Variants of an antibody Fv against a bacterial PadR-domain transcription regulator

Target sequence: MPKEYLGEFEELVLTLVAALQEDAYGAAITDEIENRLKREVNLSAVHVTLYRLQDKGFIKSALGGATGERGGRRKRIYTVTSAGMAMLRAMKEARLDLWKMIPQLKTSGA

Starting Fv: VH: QVQLQESGPGLVKPSETLSLTCTVSGFSVDNAAWHWVRQAPGKGLEWLGVIPMGGSSLYNTPFTSRLTISVDTSKNQFSLKLSSVTAADTAVYYCARESDYAFDHWGQGTLVTVSS VL: EIVLTQSPDFQSVTPKEKVTITCRASQSVRSKLHWYQQKPDQSPKLLIKHASQLVSGIPSRFSGSGSGTDFTLTINSLEAEDAATYYCQQTNSFPITFGQGTKLEIK

A model of the two together, with the target as the first chain:
Amino acid sequence: MPKEYLGEFEELVLTLVAALQEDAYGAAITDEIENRLKREVNLSAVHVTLYRLQDKGFIKSALGGATGERGGRRKRIYTVTSAGMAMLRAMKEARLDLWKMIPQLKTSGA
Amino acid sequence: QVQLQESGPGLVKPSETLSLTCTVSGFSVDNAAWHWVRQAPGKGLEWLGVIPMGGSSLYNTPFTSRLTISVDTSKNQFSLKLSSVTAADTAVYYCARESDYAFDHWGQGTLVTVSS
Amino acid sequence: EIVLTQSPDFQSVTPKEKVTITCRASQSVRSKLHWYQQKPDQSPKLLIKHASQLVSGIPSRFSGSGSGTDFTLTINSLEAEDAATYYCQQTNSFPITFGQGTKLEIK
């Protein structure tokens, strides 16, 4: 079991690194948070979180190709490590276990 | 052995731009998040901002319009520019490395005095 | 912005005594609370990270505890060299903030 679970924003960012696969870069993660969750976030805060996740060994990164736009800069692409996936699974299972305890979320007639 | 060293002018005139460089040795500037912190004489520590690996700088709210933090990977340095300075910006300026959320290495600090 | 309030602001203490410094956060910082020592004309030195993890090379008389909003730095048997100003710092949320500092002097 992990010594300490990730904070909410860290978990969110790690989840998106895993979900976006080869397209996991800071701006893409930011866009997903804003578009799917309707939550404003600071791109720089996302980048600090990505660094912290890498420092913990949950993700790794490399410079990828340009964005495809004229004069586009190379992006740092992130991938989830086996330790990162283990953390995601642990947090998912812990949360699902607690959700099962909520009577209002159970199906009627059970 | 990671070492950080601040450099720059010790005296800056009001309304001008304060410019400092932190030279990093023993570690790649591309592999961490780098912070600037200042301390006015006799006062506490004030976080100015960070430049993380791979990305955009983030600044403390009072400084968002005046502060720029940037990285020069070819020289293994990161820098601070603070525009439109006043006497209130007189302080010792520190650069620091973030590791595991904490600031584990600090430069020795450099005093910058804003005076006519 | 998360405000960190240290107590006391200043304390004059006798060698060998136990010293306790508190840091209260205005909202939870989980365990992302760190303690620094700063001696006159020196840069801050990291003592404790993540509330309770003693940094390598720091004497074992230093310890930290707490989580969430209430944190404590303890010096179990004060040495003369421990005269300094101590700061707590949170890195859970931006902007990163420091406590106002606690100055310890030796009687």

The site on this PadR N-terminal domain-containing protein centred on a helical face running through S44, A45, H47, V48, Y51, R52, D55 and K56. Beside it lay an N-terminal loop, E4 to G7, and the nearby E10. The heavy chain covered most of the helical face, while the light chain reached V48, R52 and the acidic N-terminal patch. Fv residues carry H: or L: and are numbered sequentially along each chain; target residues have no prefix. None of these molecules was made or assayed, and all structures and outcomes are predictions. Each variant was built on and compared with the best design so far, the baseline.

The first substitution, H:V50A, shortened a CDR-H2 valine that only grazed V48. It underperformed badly in silico, and no reliable pose emerged. So slight a contact hardly explains the loss; the valine may instead have supported the surrounding loops.

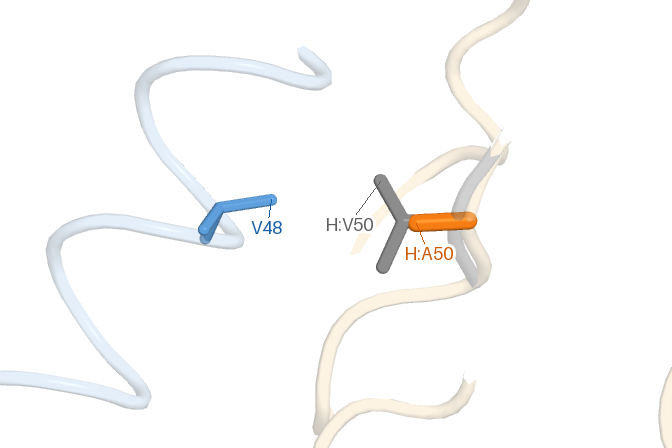
H:V50A laid onto the earlier pose beside V48, with the old side chain gray, the new one orange and the target blue. Dashes in these pictures mark polar contacts in a single prediction; some don't hold up in repeat predictions, and the text doesn't count them.

H:A33L enlarged a CDR-H1 alanine that rested against Y51. This variant outperformed the start and became the baseline. The leucine reached both V48 and Y51, probably filling hydrophobic space that a methyl group could not. Its neighbours adjusted: H:A32 and H:M53 stopped packing against Y51, a backbone hydrogen bond with that tyrosine passed from H:E98 to H:N31, and H:L58 gained contact with A45.

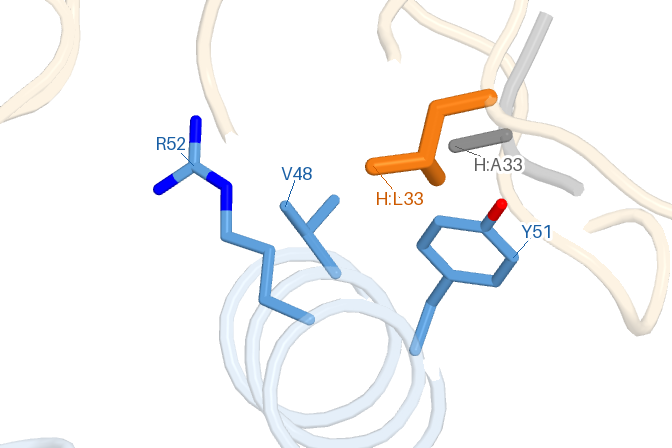
H:A33L with target residues V48, Y51 and R52.

In CDR-L1, L:R30Y replaced an arginine that lay against G7 and formed a salt bridge with E10. The variant underperformed the baseline. It could not be placed with confidence, but a tyrosine has no positive charge to offer E10, which is a plausible cause.

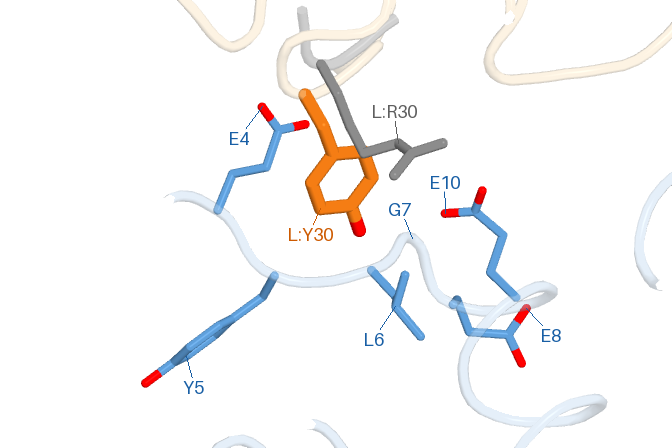
L:R30Y beside target residues E4 to E8 and E10.

L:R30N exchanged the same arginine, with its G7 and E10 contacts, for a short amide. It underperformed by a wide margin, again without a dependable pose. Asparagine can donate hydrogen bonds, but presumably lacked the reach and charge for this patch.

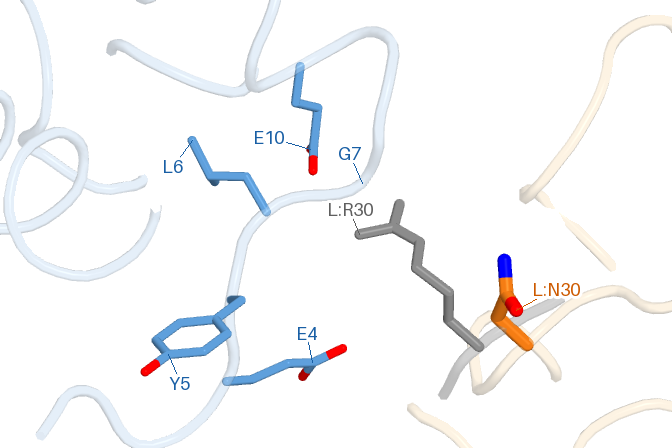
L:R30N with the E4 to G7 loop and E10.

L:R30G removed the side chain that paired with E10 altogether. This too fell far below the baseline in silico, and its binding mode was uncertain. Besides giving up the charge, glycine may have loosened the loop.

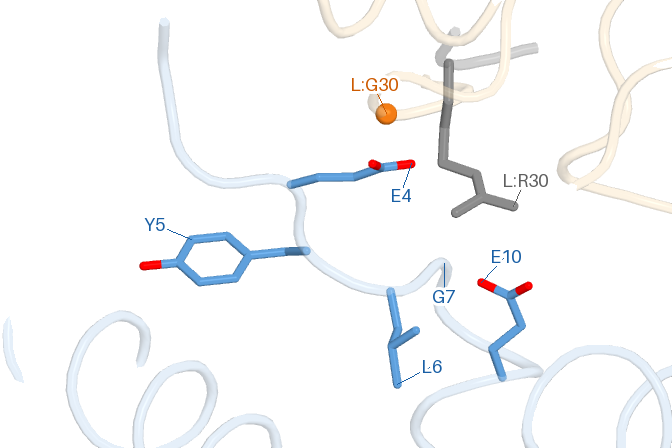
L:R30G near target residues E4 to G7 and E10.

Back in CDR-H2, H:G55F put an aromatic ring on a glycine that had no consistent contact with the target. It outperformed the baseline and was kept. The phenylalanine lay against H47 and R76, suggesting that it added useful buried surface at the edge of the site. Elsewhere L:R30 came near the like-charged K56, evidently a tolerable approach.

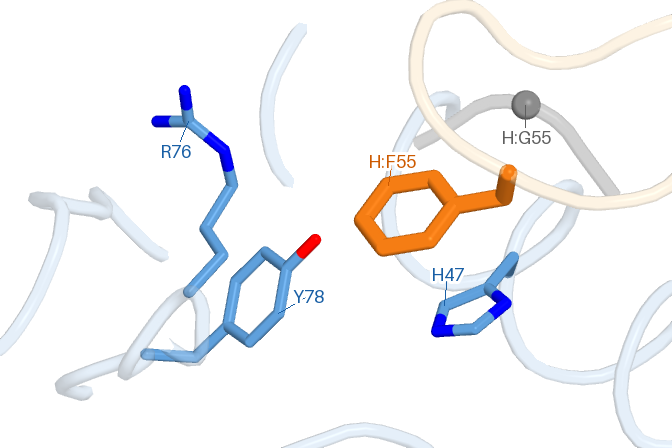
H:G55F with target residues H47, R76 and Y78.

H:S57G trimmed a serine in the same loop that shared a backbone hydrogen bond with S44. The result outperformed the baseline and replaced it. The glycine only brushed S44, so the contacts do not explain the gain; its backbone freedom may have suited the turn.

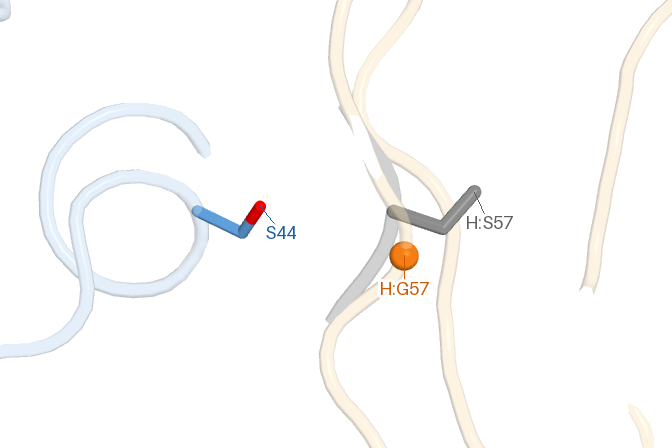
H:S57G beside S44.

Next door, H:L58N swapped a leucine packed against N42 and A45 for a polar residue of similar size. It underperformed severely. The asparagine made only glancing contact with S44 and A45, and L:F94 lost its packing against R52, although H:G57 gained a backbone hydrogen bond with S44. Nonpolar cover over this end of the helix seemed to matter more than that bond.

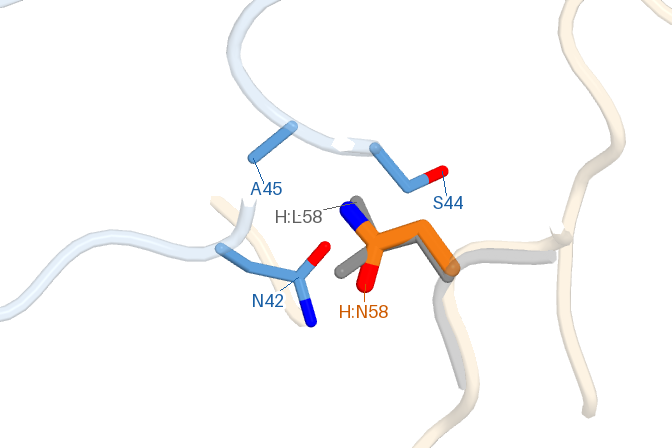
H:L58N with target residues N42, S44 and A45.

L:R30I returned to the CDR-L1 arginine, which in this baseline lay along E4, L6 and G7, hydrogen-bonded to the Y5 backbone and paired with E10, with K56 close by. The variant underperformed. Isoleucine merely skimmed Y5, L6 and G7, and L:S31 lost its hydrogen bonds with E4. L:K32 picked up a salt bridge with E10, but that apparently could not replace arginine's combination of length, charge and hydrogen-bond donors.

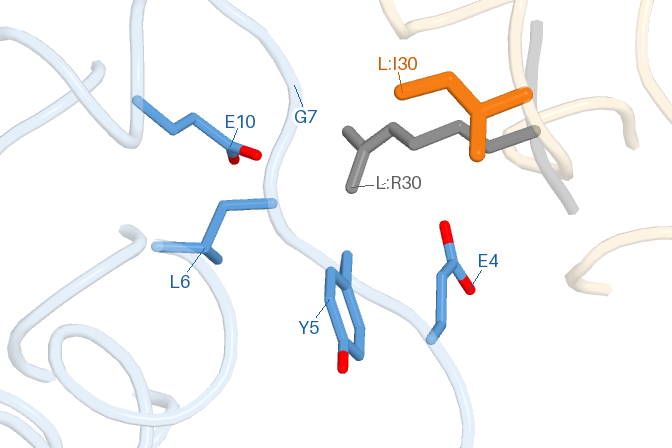
L:R30I against the E4 to G7 loop and E10.

H:G57M placed a long side chain on the glycine that lightly touched S44. A large drop in silico followed, with no trustworthy pose. Since glycine had also beaten serine here, the position probably had little room or needed a backbone shape that side chains disfavor.

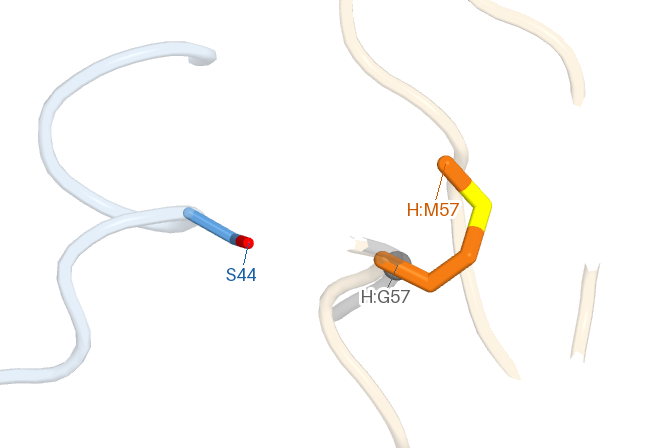
H:G57M next to S44.

In CDR-L3, L:F94W enlarged the ring that sat on V48 and R52. It underperformed the baseline. Tryptophan touched the same two residues, so the contacts give no clear reason, though the bigger ring may have fitted less comfortably.

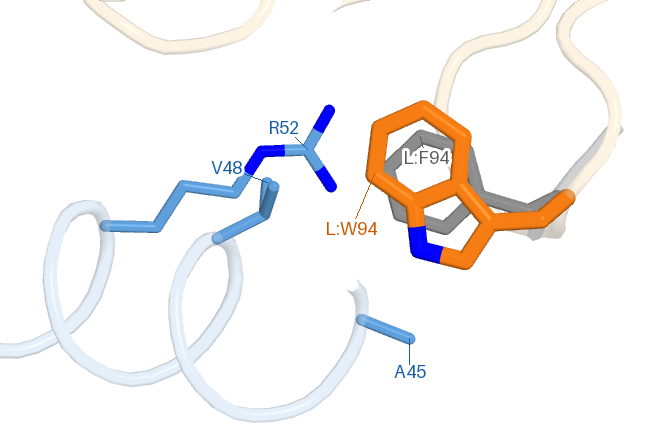
L:F94W with target residues A45, V48 and R52.

H:S56N altered a CDR-H2 serine that had a backbone hydrogen bond with S44. The variant ran level with the baseline and was not kept. The bond persisted, as one would expect if it depended little on this side chain.

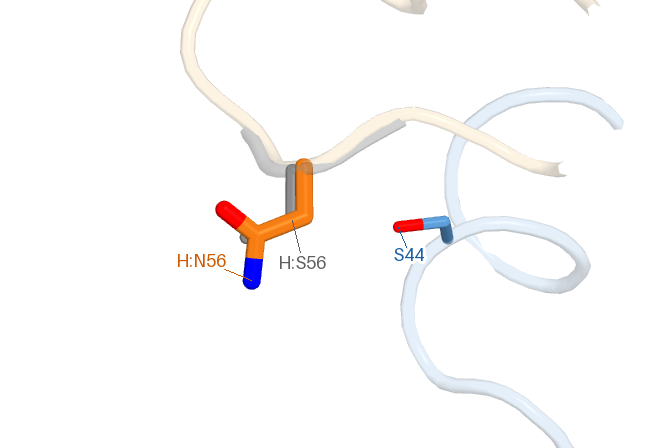
H:S56N beside S44.

H:F55E put a carboxylate in place of the phenylalanine, which by then rested on H47 alone. Performance in silico was essentially unchanged, and the phenylalanine stayed. Glutamate also packed against H47, while H:G57 gained a backbone hydrogen bond with S44. Reaching H47 may therefore have counted for more than being aromatic.

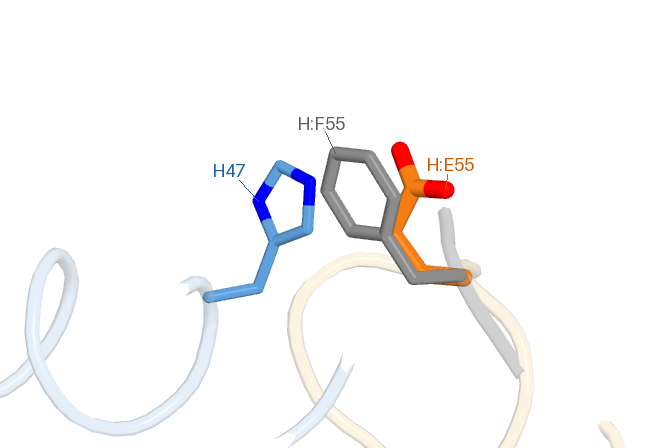
H:F55E with H47.

H:P52K replaced a CDR-H2 proline nestled against S44, H47 and V48. It roughly matched the baseline, so the proline remained. The lysine packed against Y51 instead, and the backbone bond between H:G57 and S44 appeared again, perhaps offsetting the lost contacts.

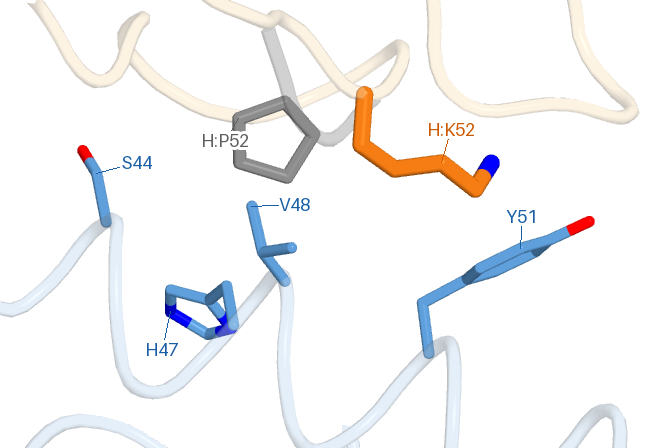
H:P52K among target residues S44, H47, V48 and Y51.

H:M53P changed the adjacent methionine, which had touched Y51, Q54 and R76 at the start but no longer held any steady contact. It outperformed the baseline and was retained. The proline packed against Y51, H:G57 formed its backbone hydrogen bond with S44, and H:L58 added contact with S44. A second consecutive proline may have stiffened CDR-H2 in a shape that matched the helix.

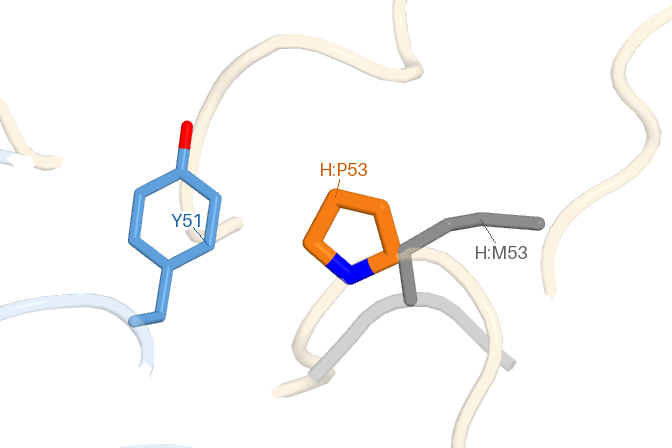
H:M53P beside Y51.

The best design was thus H:A33L/H:M53P/H:G55F/H:S57G, which far outperformed the start in silico and had a confidently predicted interface.

Final Fv: VH: QVQLQESGPGLVKPSETLSLTCTVSGFSVDNALWHWVRQAPGKGLEWLGVIPPGFSGLYNTPFTSRLTISVDTSKNQFSLKLSSVTAADTAVYYCARESDYAFDHWGQGTLVTVSS VL: EIVLTQSPDFQSVTPKEKVTITCRASQSVRSKLHWYQQKPDQSPKLLIKHASQLVSGIPSRFSGSGSGTDFTLTINSLEAEDAATYYCQQTNSFPITFGQGTKLEIK

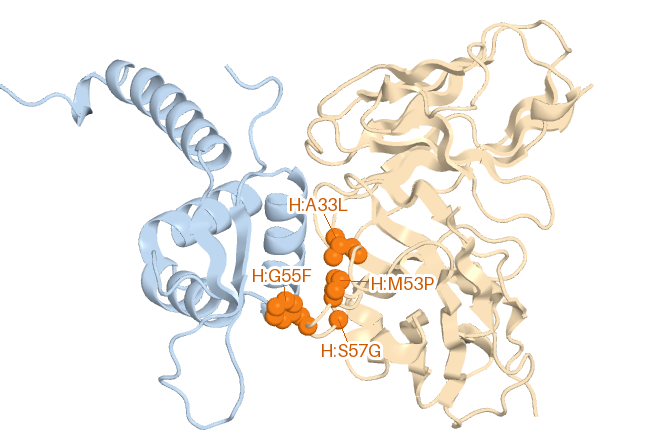
The final complex, with the target pale blue, the Fv pale orange and the side chains that differ from the start as orange spheres.

Overall, the predictions favored nonpolar cover along the target helix: leucine at H:33 over V48, Y51 and R52, proline at H:53 on Y51, leucine at H:58 over N42, S44 and A45, and phenylalanine at L:94 on V48 and R52. They preferred glycine at H:57 and a side chain at H:55 that reached H47, whether phenylalanine or glutamate, while H:52 and H:56 each tolerated the one alternative tried. The acidic patch called for arginine at L:30, paired with E10. Salt bridges from L:K32 to E4 and H:E98 to R52, and a hydrogen bond from H:Y101 to E10, also featured in the model, though those residues were never varied. The changes to avoid, by these predictions, were a neutral residue at L:30, a small polar one at H:58, extra bulk at H:57 or L:94, and trimming H:V50 to alanine.